# Fitting a minibinder to a YafQ family toxin

This site asks a binder to do two kinds of chemistry at once. It must cover aromatic and aliphatic side chains, while giving nearby charges and backbone groups something to replace the water they lose. The target was a YafQ family toxin from a type II toxin-antitoxin system of Actinomycetota.

Target sequence: MLLPEYTPAFARDIKKLQKKRVNLEHLKSVTELILENSPDSMEELRRRHRMHTLKGNWAGAKECHVANAGDWLLIWRTSKTHAYFLRTGTHDDLF

The starting minibinder, 89 residues long: MEVIKMKVKFNGKEVEVKLIPDGGNVAQLDIDEKVFLVIKKNGIVVYDDKGEKVDVEIPKKVLKAIKKYFKKEKKGAKEDIKAAAELLQ

A model of the two together, with the target as the first chain:
Amino acid sequence: MLLPEYTPAFARDIKKLQKKRVNLEHLKSVTELILENSPDSMEELRRRHRMHTLKGNWAGAKECHVANAGDWLLIWRTSKTHAYFLRTGTHDDLF
Amino acid sequence: MEVIKMKVKFNGKEVEVKLIPDGGNVAQLDIDEKVFLVIKKNGIVVYDDKGEKVDVEIPKKVLKAIKKYFKKEKKGAKEDIKAAAELLQ
Repeated sequence: MLLPEYTPAFARDIKKLQKKRVNLEHLKSVTELILENSPDSMEELRRRHRMHTLKGNWAGAKECHVANAGDWLLIWRTSKTHAYFLRTGTHDDLF
Repeated sequence: MEVIKMKVKFNGKEVEVKLIPDGGNVAQLDIDEKVFLVIKKNGIVVYDDKGEKVDVEIPKKVLKAIKKYFKKEKKGAKEDIKAAAELLQ
């Protein structure tokens, strides 16, 4: 199980979503899967949330879709002990 | 987010270093084809490609570039991070 670290950019992204009254339950569920970091949680991220590894400037970071509908992405990196949540928002916001 | 390239002397050998910003307080550091994850928290913390915290001696020119990149971070980040943590767990 990983410990969370939230970057300043991620925290600002959360603040923006909160101001828009976005329901954060889907995001919370996805972050819990990432922190669990078990074979089962990783398979759920791949299957339900289309988790994949980014390239280019984000090389090595992972991305997934927070919910089944809409344009809501989450980007993070991991160490052996921590998950570093980097950004969350629409594709246009992040890219 | 622009990749910053520099050449530095490391163990008597000139090597190429790339600093690749990830946004905010996270960056990738590529030293002589070894990749490190660099995080700003209370100071600079470095992890290797296996996720282990390492005590890498970073050349002064590289360290200065990392600090300059992280210095662009804004104020209020600590409060924003605390609020985000409370909302998520």

Every structure and binding effect described here was predicted by computation, and none was measured at the bench. Each candidate was built on the running best and compared with it. Residues belong to the binder unless marked as the target's.

## K41R

K41R made no appreciable difference in silico. The loop lysine had only grazed target E5, whereas arginine formed a salt bridge with it and a hydrogen bond to target H82. Such polar contacts may only just repay the cost of shedding water.

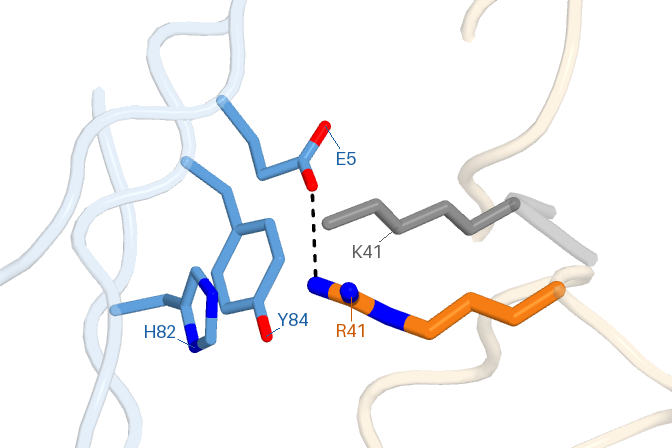
K41R near target E5, H82 and Y84, with the old binder laid onto the new pose, the old side chain gray, the new one orange and target residues blue. These views use one predicted model apiece and draw its polar contacts as dashes; the description keeps to bonds found in a majority of the models.

## A77W

The predicted effect of A77W was neutral. Alanine and tryptophan both rested against target P8 from the binder's second helix, so the large ring found no additional partner.

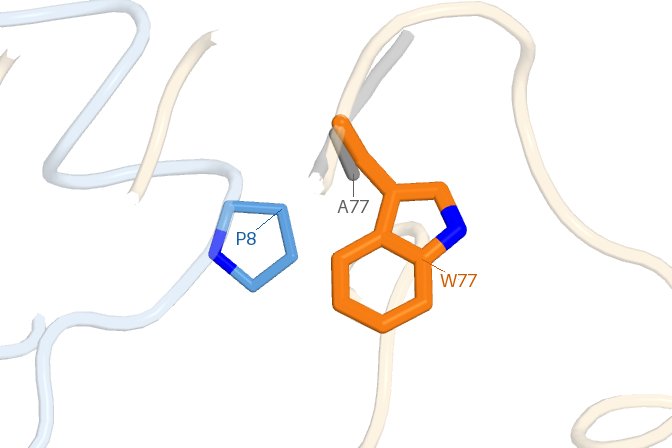
A77W beside target P8.

## E52R/I81A

E52R/I81A was strongly disfavored by the calculation, which could no longer place the binder reliably. Loop residue E52 had paired with target K80, and I81, in the second helix, had covered target T7 and P8. Charge reversal, lost packing or both could be responsible.

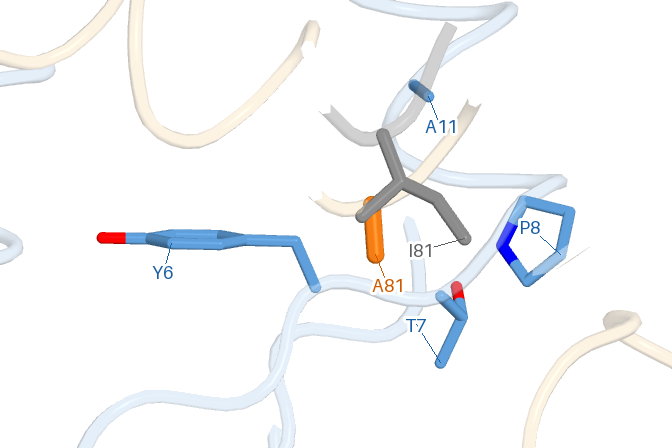
I81A near target Y6, T7, P8 and A11.

## A77Q

A77Q left the prediction essentially unchanged. Glutamine met target P8 just as alanine had, suggesting that this position tolerates polarity as well as bulk.

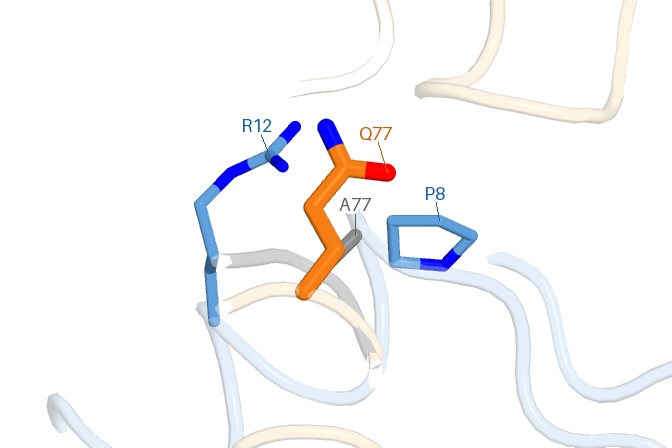
A77Q with target P8 and R12.

## G24V/I81Y

G24V/I81Y underperformed badly in silico and yielded no dependable binding arrangement. G24 had made no lasting target contact, but valine could restrict its loop. Tyrosine might also fit poorly where I81 had met target T7 and P8.

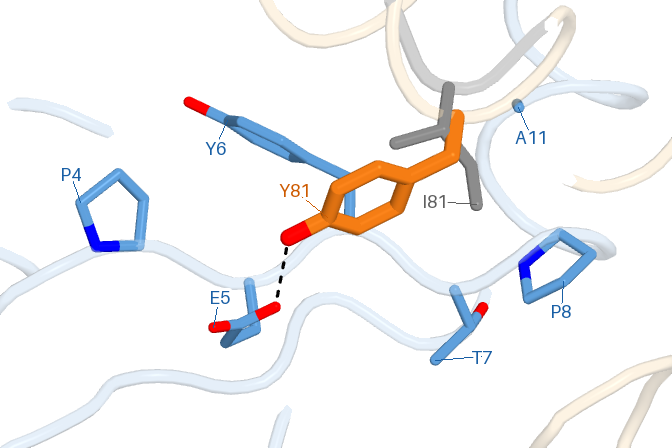
I81Y near target Y6, T7, P8 and A11.

## I39L

The calculation was indifferent to I39L. Both isomers lay against target Y84 from the binder's fourth strand, so the position of the branch seemed unimportant here.

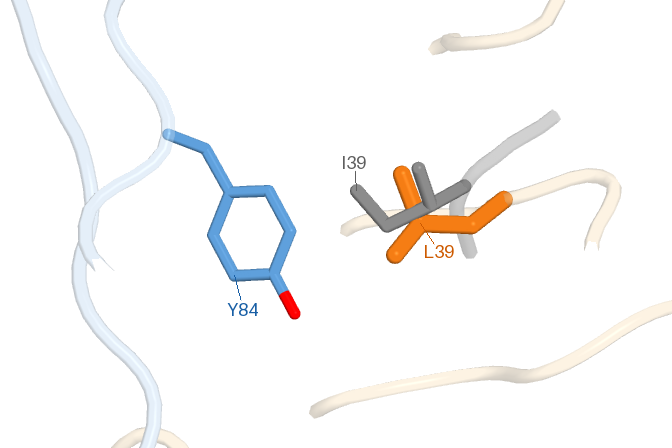
I39L beside target Y84.

## L88D

L88D was predicted to destabilize the complex severely, leaving the binder's placement uncertain. Near the end of the second helix, L88 had nestled among target Y6, F10, L27 and K28. Burying a short, charged aspartate in that largely hydrophobic patch would probably be costly.

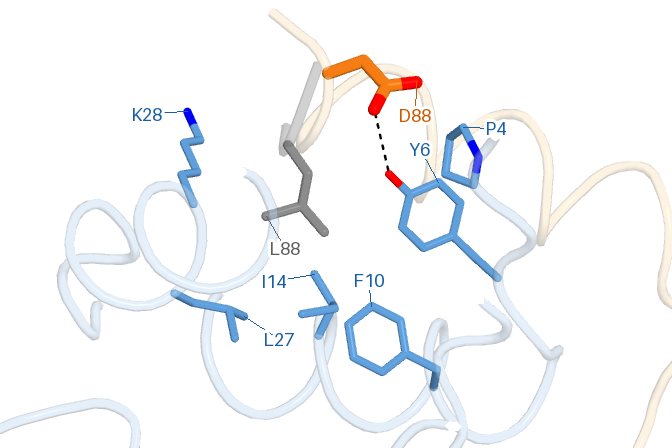
L88D among target Y6, F10, L27 and K28.

## M1H/L88Y

M1H/L88Y had a large negative predicted effect, again without a trustworthy pose. It replaced both the terminal methionine lying against target W58 and the leucine in the hydrophobic patch. Tyrosine may be too bulky there, although the two edits were not separated.

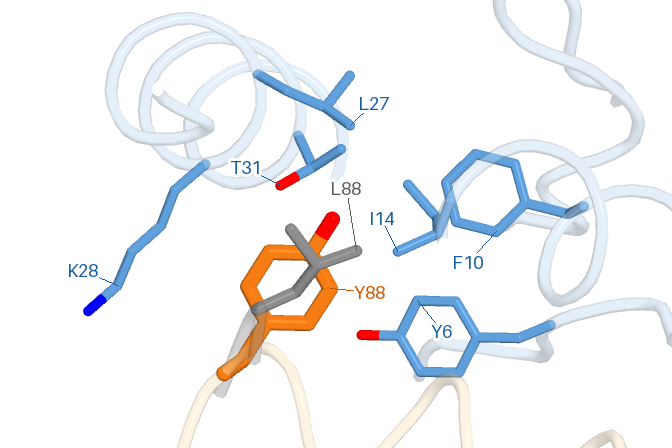
L88Y among target Y6, F10, L27, K28 and T31.

## D22Q/E73Q

D22Q/E73Q far outperformed the starting design in silico and became the running best. In its loop, Q22 gave up aspartate's salt bridge to target R77, stayed against target W58 and hydrogen-bonded to the backbone of target N57. Unlike a carboxylate, an amide can donate hydrogen bonds, which may suit this target loop.

In another loop, Q73 settled against target P8, which glutamate had only brushed. G23 and Q28 also gained hydrogen bonds to the backbone of target A9 and G56, respectively. Both edits removed a negative charge, and neither can take sole credit.

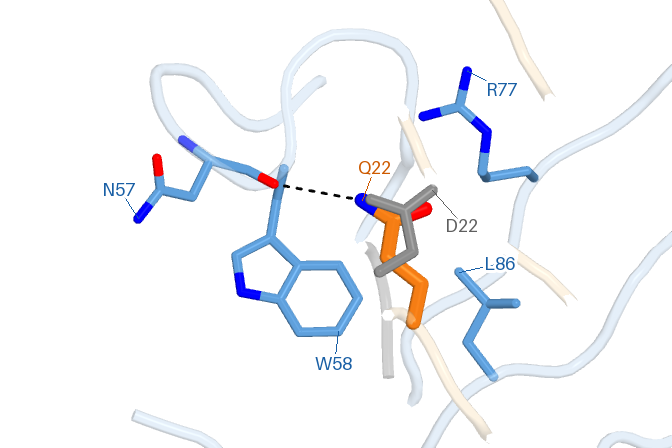
D22Q with target N57, W58, R77 and L86.

## G23A/A65L

The calculation heavily disfavored G23A/A65L. Loop residue G23 had shared a backbone hydrogen bond with target A9, while alanine instead pressed against target T7 and L86. Position 65, in the first helix, had no persistent target contact before or after, making the loop edit the likelier cause.

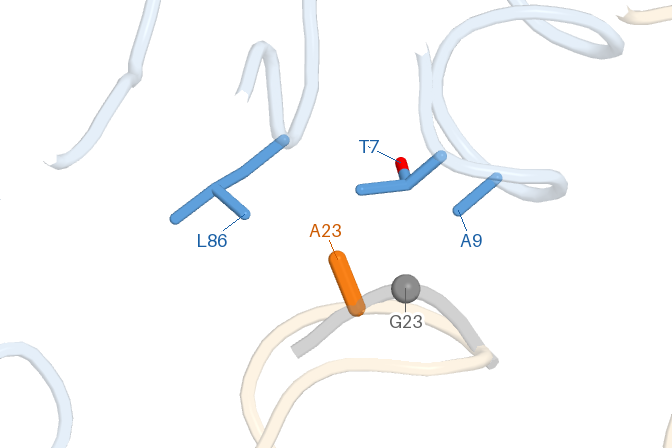
G23A near target T7, A9 and L86.

## V35A

V35A was predicted to stabilize the complex and was carried forward. Valine, on the fourth strand, had skimmed target A59, and alanine made no lasting contact. Q22 gained hydrogen bonds to target R77 and the backbone of target A59, and G23 gained one to target T7, while Q28 lost two. Trimming the side chain may have let the interface resettle, but the contacts offer no direct explanation.

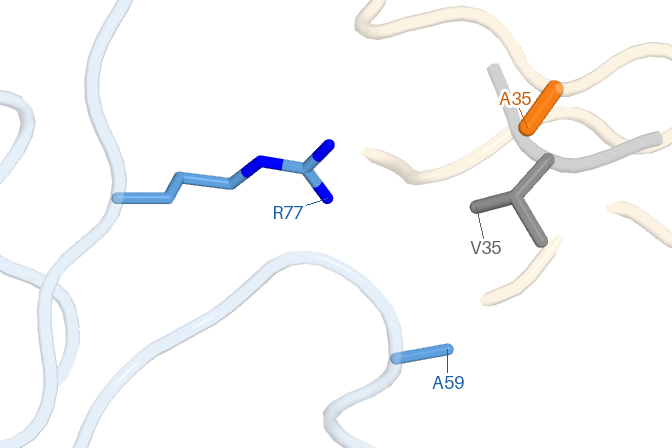
V35A with target A59 and R77.

## G23A

Alone, G23A still underperformed by a wide margin in silico. Backbone hydrogen bonds to target T7 and A9 gave way to packing against target T7 and L86. This candidate isolated the cost of one methyl group, which probably blocks a close approach or a loop shape that glycine allows.

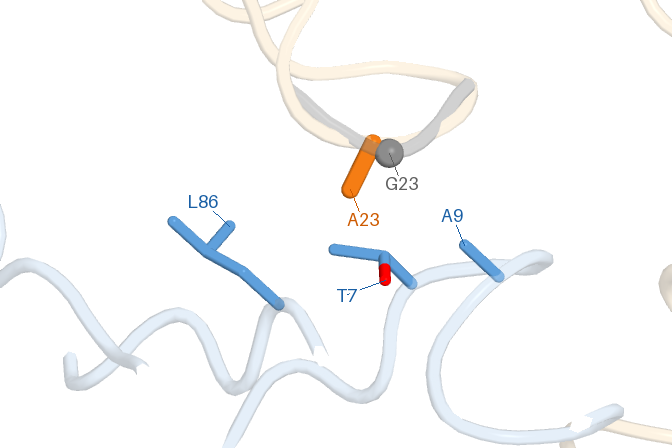
G23A beside target T7, A9 and L86.

## E52S/A84V

The predicted effect of E52S/A84V was strongly negative. Serine replaced the salt bridge to target K80 with a hydrogen bond. In the second helix, valine added target Y6 and F10 to alanine's contacts with target A11 and I14. Meanwhile, Q22 lost two hydrogen bonds and G23 lost its bond to target A9. Crowding could have shifted the binder, though the missing charge may also matter.

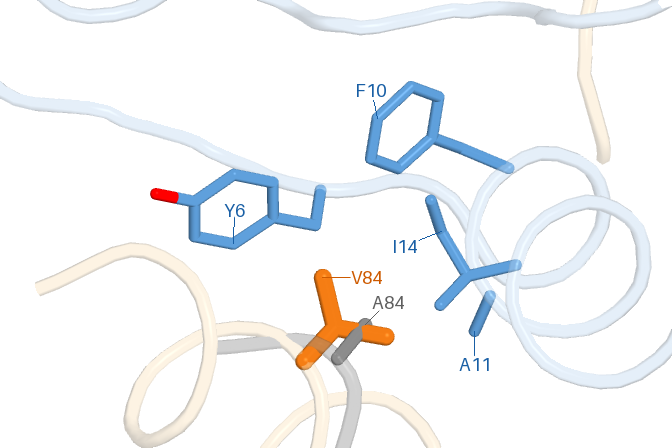
A84V among target Y6, F10, A11 and I14.

## L37I

L37I was favored by the calculation and joined the running best. On the fourth strand, isoleucine kept leucine's contact with target R77 but dropped target Y84. Q28 gained hydrogen bonds to the backbone of target G56 and W58 and touched target N57, although Q22 and G23 each lost a bond. Branching nearer the backbone may have seated the sheet better against that target loop.

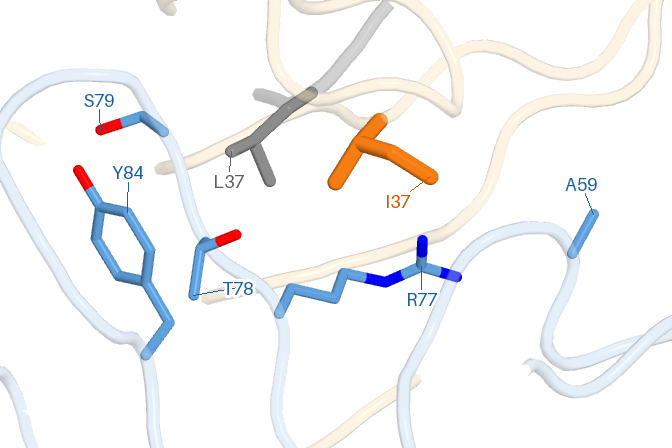
L37I near target A59, R77, S79 and Y84.

## K41R/A85L

K41R/A85L underperformed in silico. By now K41 lay against target Y84 and hydrogen-bonded to it, and arginine traded that partner for target E5 and H82. In the second helix, leucine kept alanine's contact with target Y6, but L88 and Q89 lost hold of target K28. K41R had been neutral before, hinting that leucine displaced the helix end, though the lysine's contacts had changed since then.

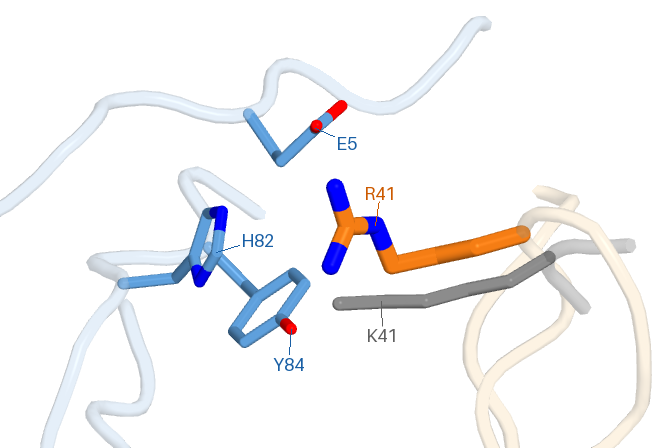
K41R with target E5, H82 and Y84.

## Q28R

Q28R was predicted to destabilize the complex greatly. From the third strand, glutamine had hydrogen-bonded to target R77 and the backbone of target G56, W58 and A59. Arginine kept only the bond to target G56. Its side chain cannot accept hydrogen bonds as an amide does, and its charge may repel target R77.

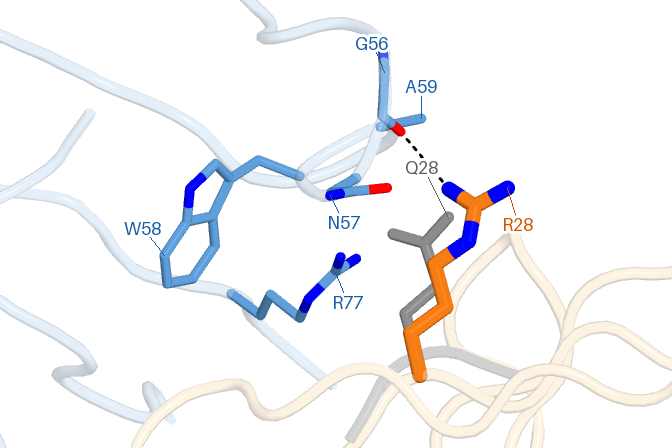
Q28R beside target G56, N57, W58, A59 and R77.

## Q28M/I39S

Q28M/I39S was sharply disfavored by the calculation. Methionine touched target A59 but made none of glutamine's hydrogen bonds. Serine still reached target Y84 with less nonpolar surface to offer, and K41 left that ring for target E5. Losing the glutamine network is a plausible cause, but serine may have contributed.

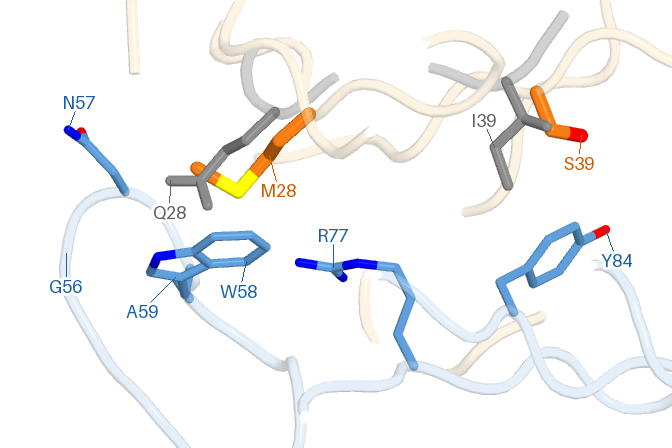
Q28M/I39S with target G56 through A59, R77 and Y84.

## A84L

A84L had a negative predicted effect. Like valine, leucine reached target Y6 and F10 as well as target A11 and I14. However, I81 lost target T7 and L87 lost target Q18, suggesting that the extra bulk nudged the helix out of place.

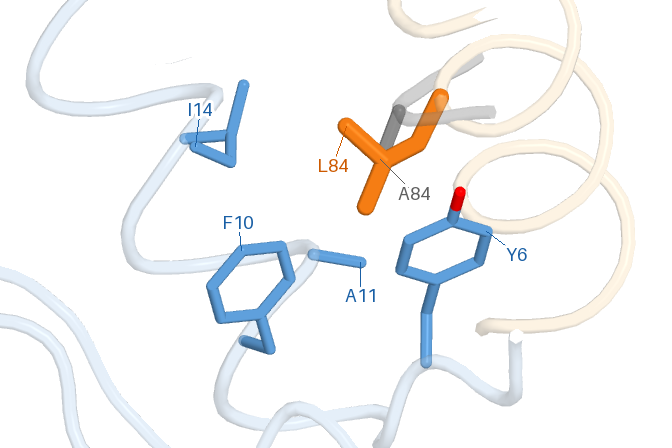
A84L among target Y6, F10, A11 and I14.

## I20A

I20A markedly underperformed in silico. Alanine still touched target N57 from the second strand, but Q28 lost its hydrogen bond to target R77. Isoleucine may buttress that polar network, although the contacts hardly account for so large a loss.

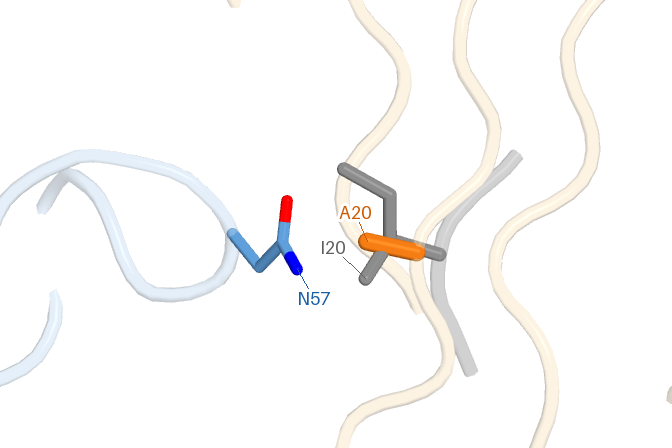
I20A beside target N57.

## D22Q/V35A/L37I/E73Q: what this target wants

The overall best carried D22Q/V35A/L37I/E73Q. It far outperformed the start in silico, with a confidently predicted interface.

Final sequence: MEVIKMKVKFNGKEVEVKLIPQGGNVAQLDIDEKAFIVIKKNGIVVYDDKGEKVDVEIPKKVLKAIKKYFKKQKKGAKEDIKAAAELLQ

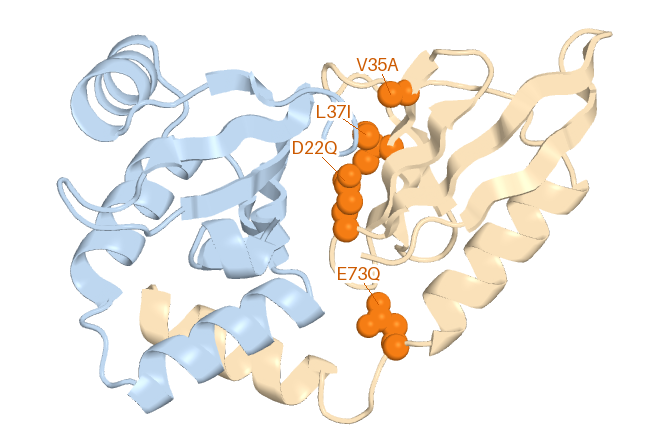
The whole final complex, with the target pale blue, the binder pale orange and side chains that differ from the start as orange spheres.

Against the target's G56–A59 loop and R77, the predictions favor neutral side chains that both donate and accept hydrogen bonds: Q28, and Q22, whose benefit was seen only together with Q73. Nearby, they favor glycine at 23 for backbone pairing with target A9, isoleucine at 20 and 37, and a small alanine at 35.

Along the second helix, they favor leucine at 88 in the target's hydrophobic patch and alanine at 84. Keeping I81, A85 and the E52 salt bridge also looks prudent, though that evidence comes from paired edits. Position 77 tolerated bulk and polarity, and 39 accepted either leucine or isoleucine.

The predictions argue against aspartate at 88, arginine at 28, a shortened side chain at 20, and added bulk at 23 or 84, where new packing came at the expense of existing contacts.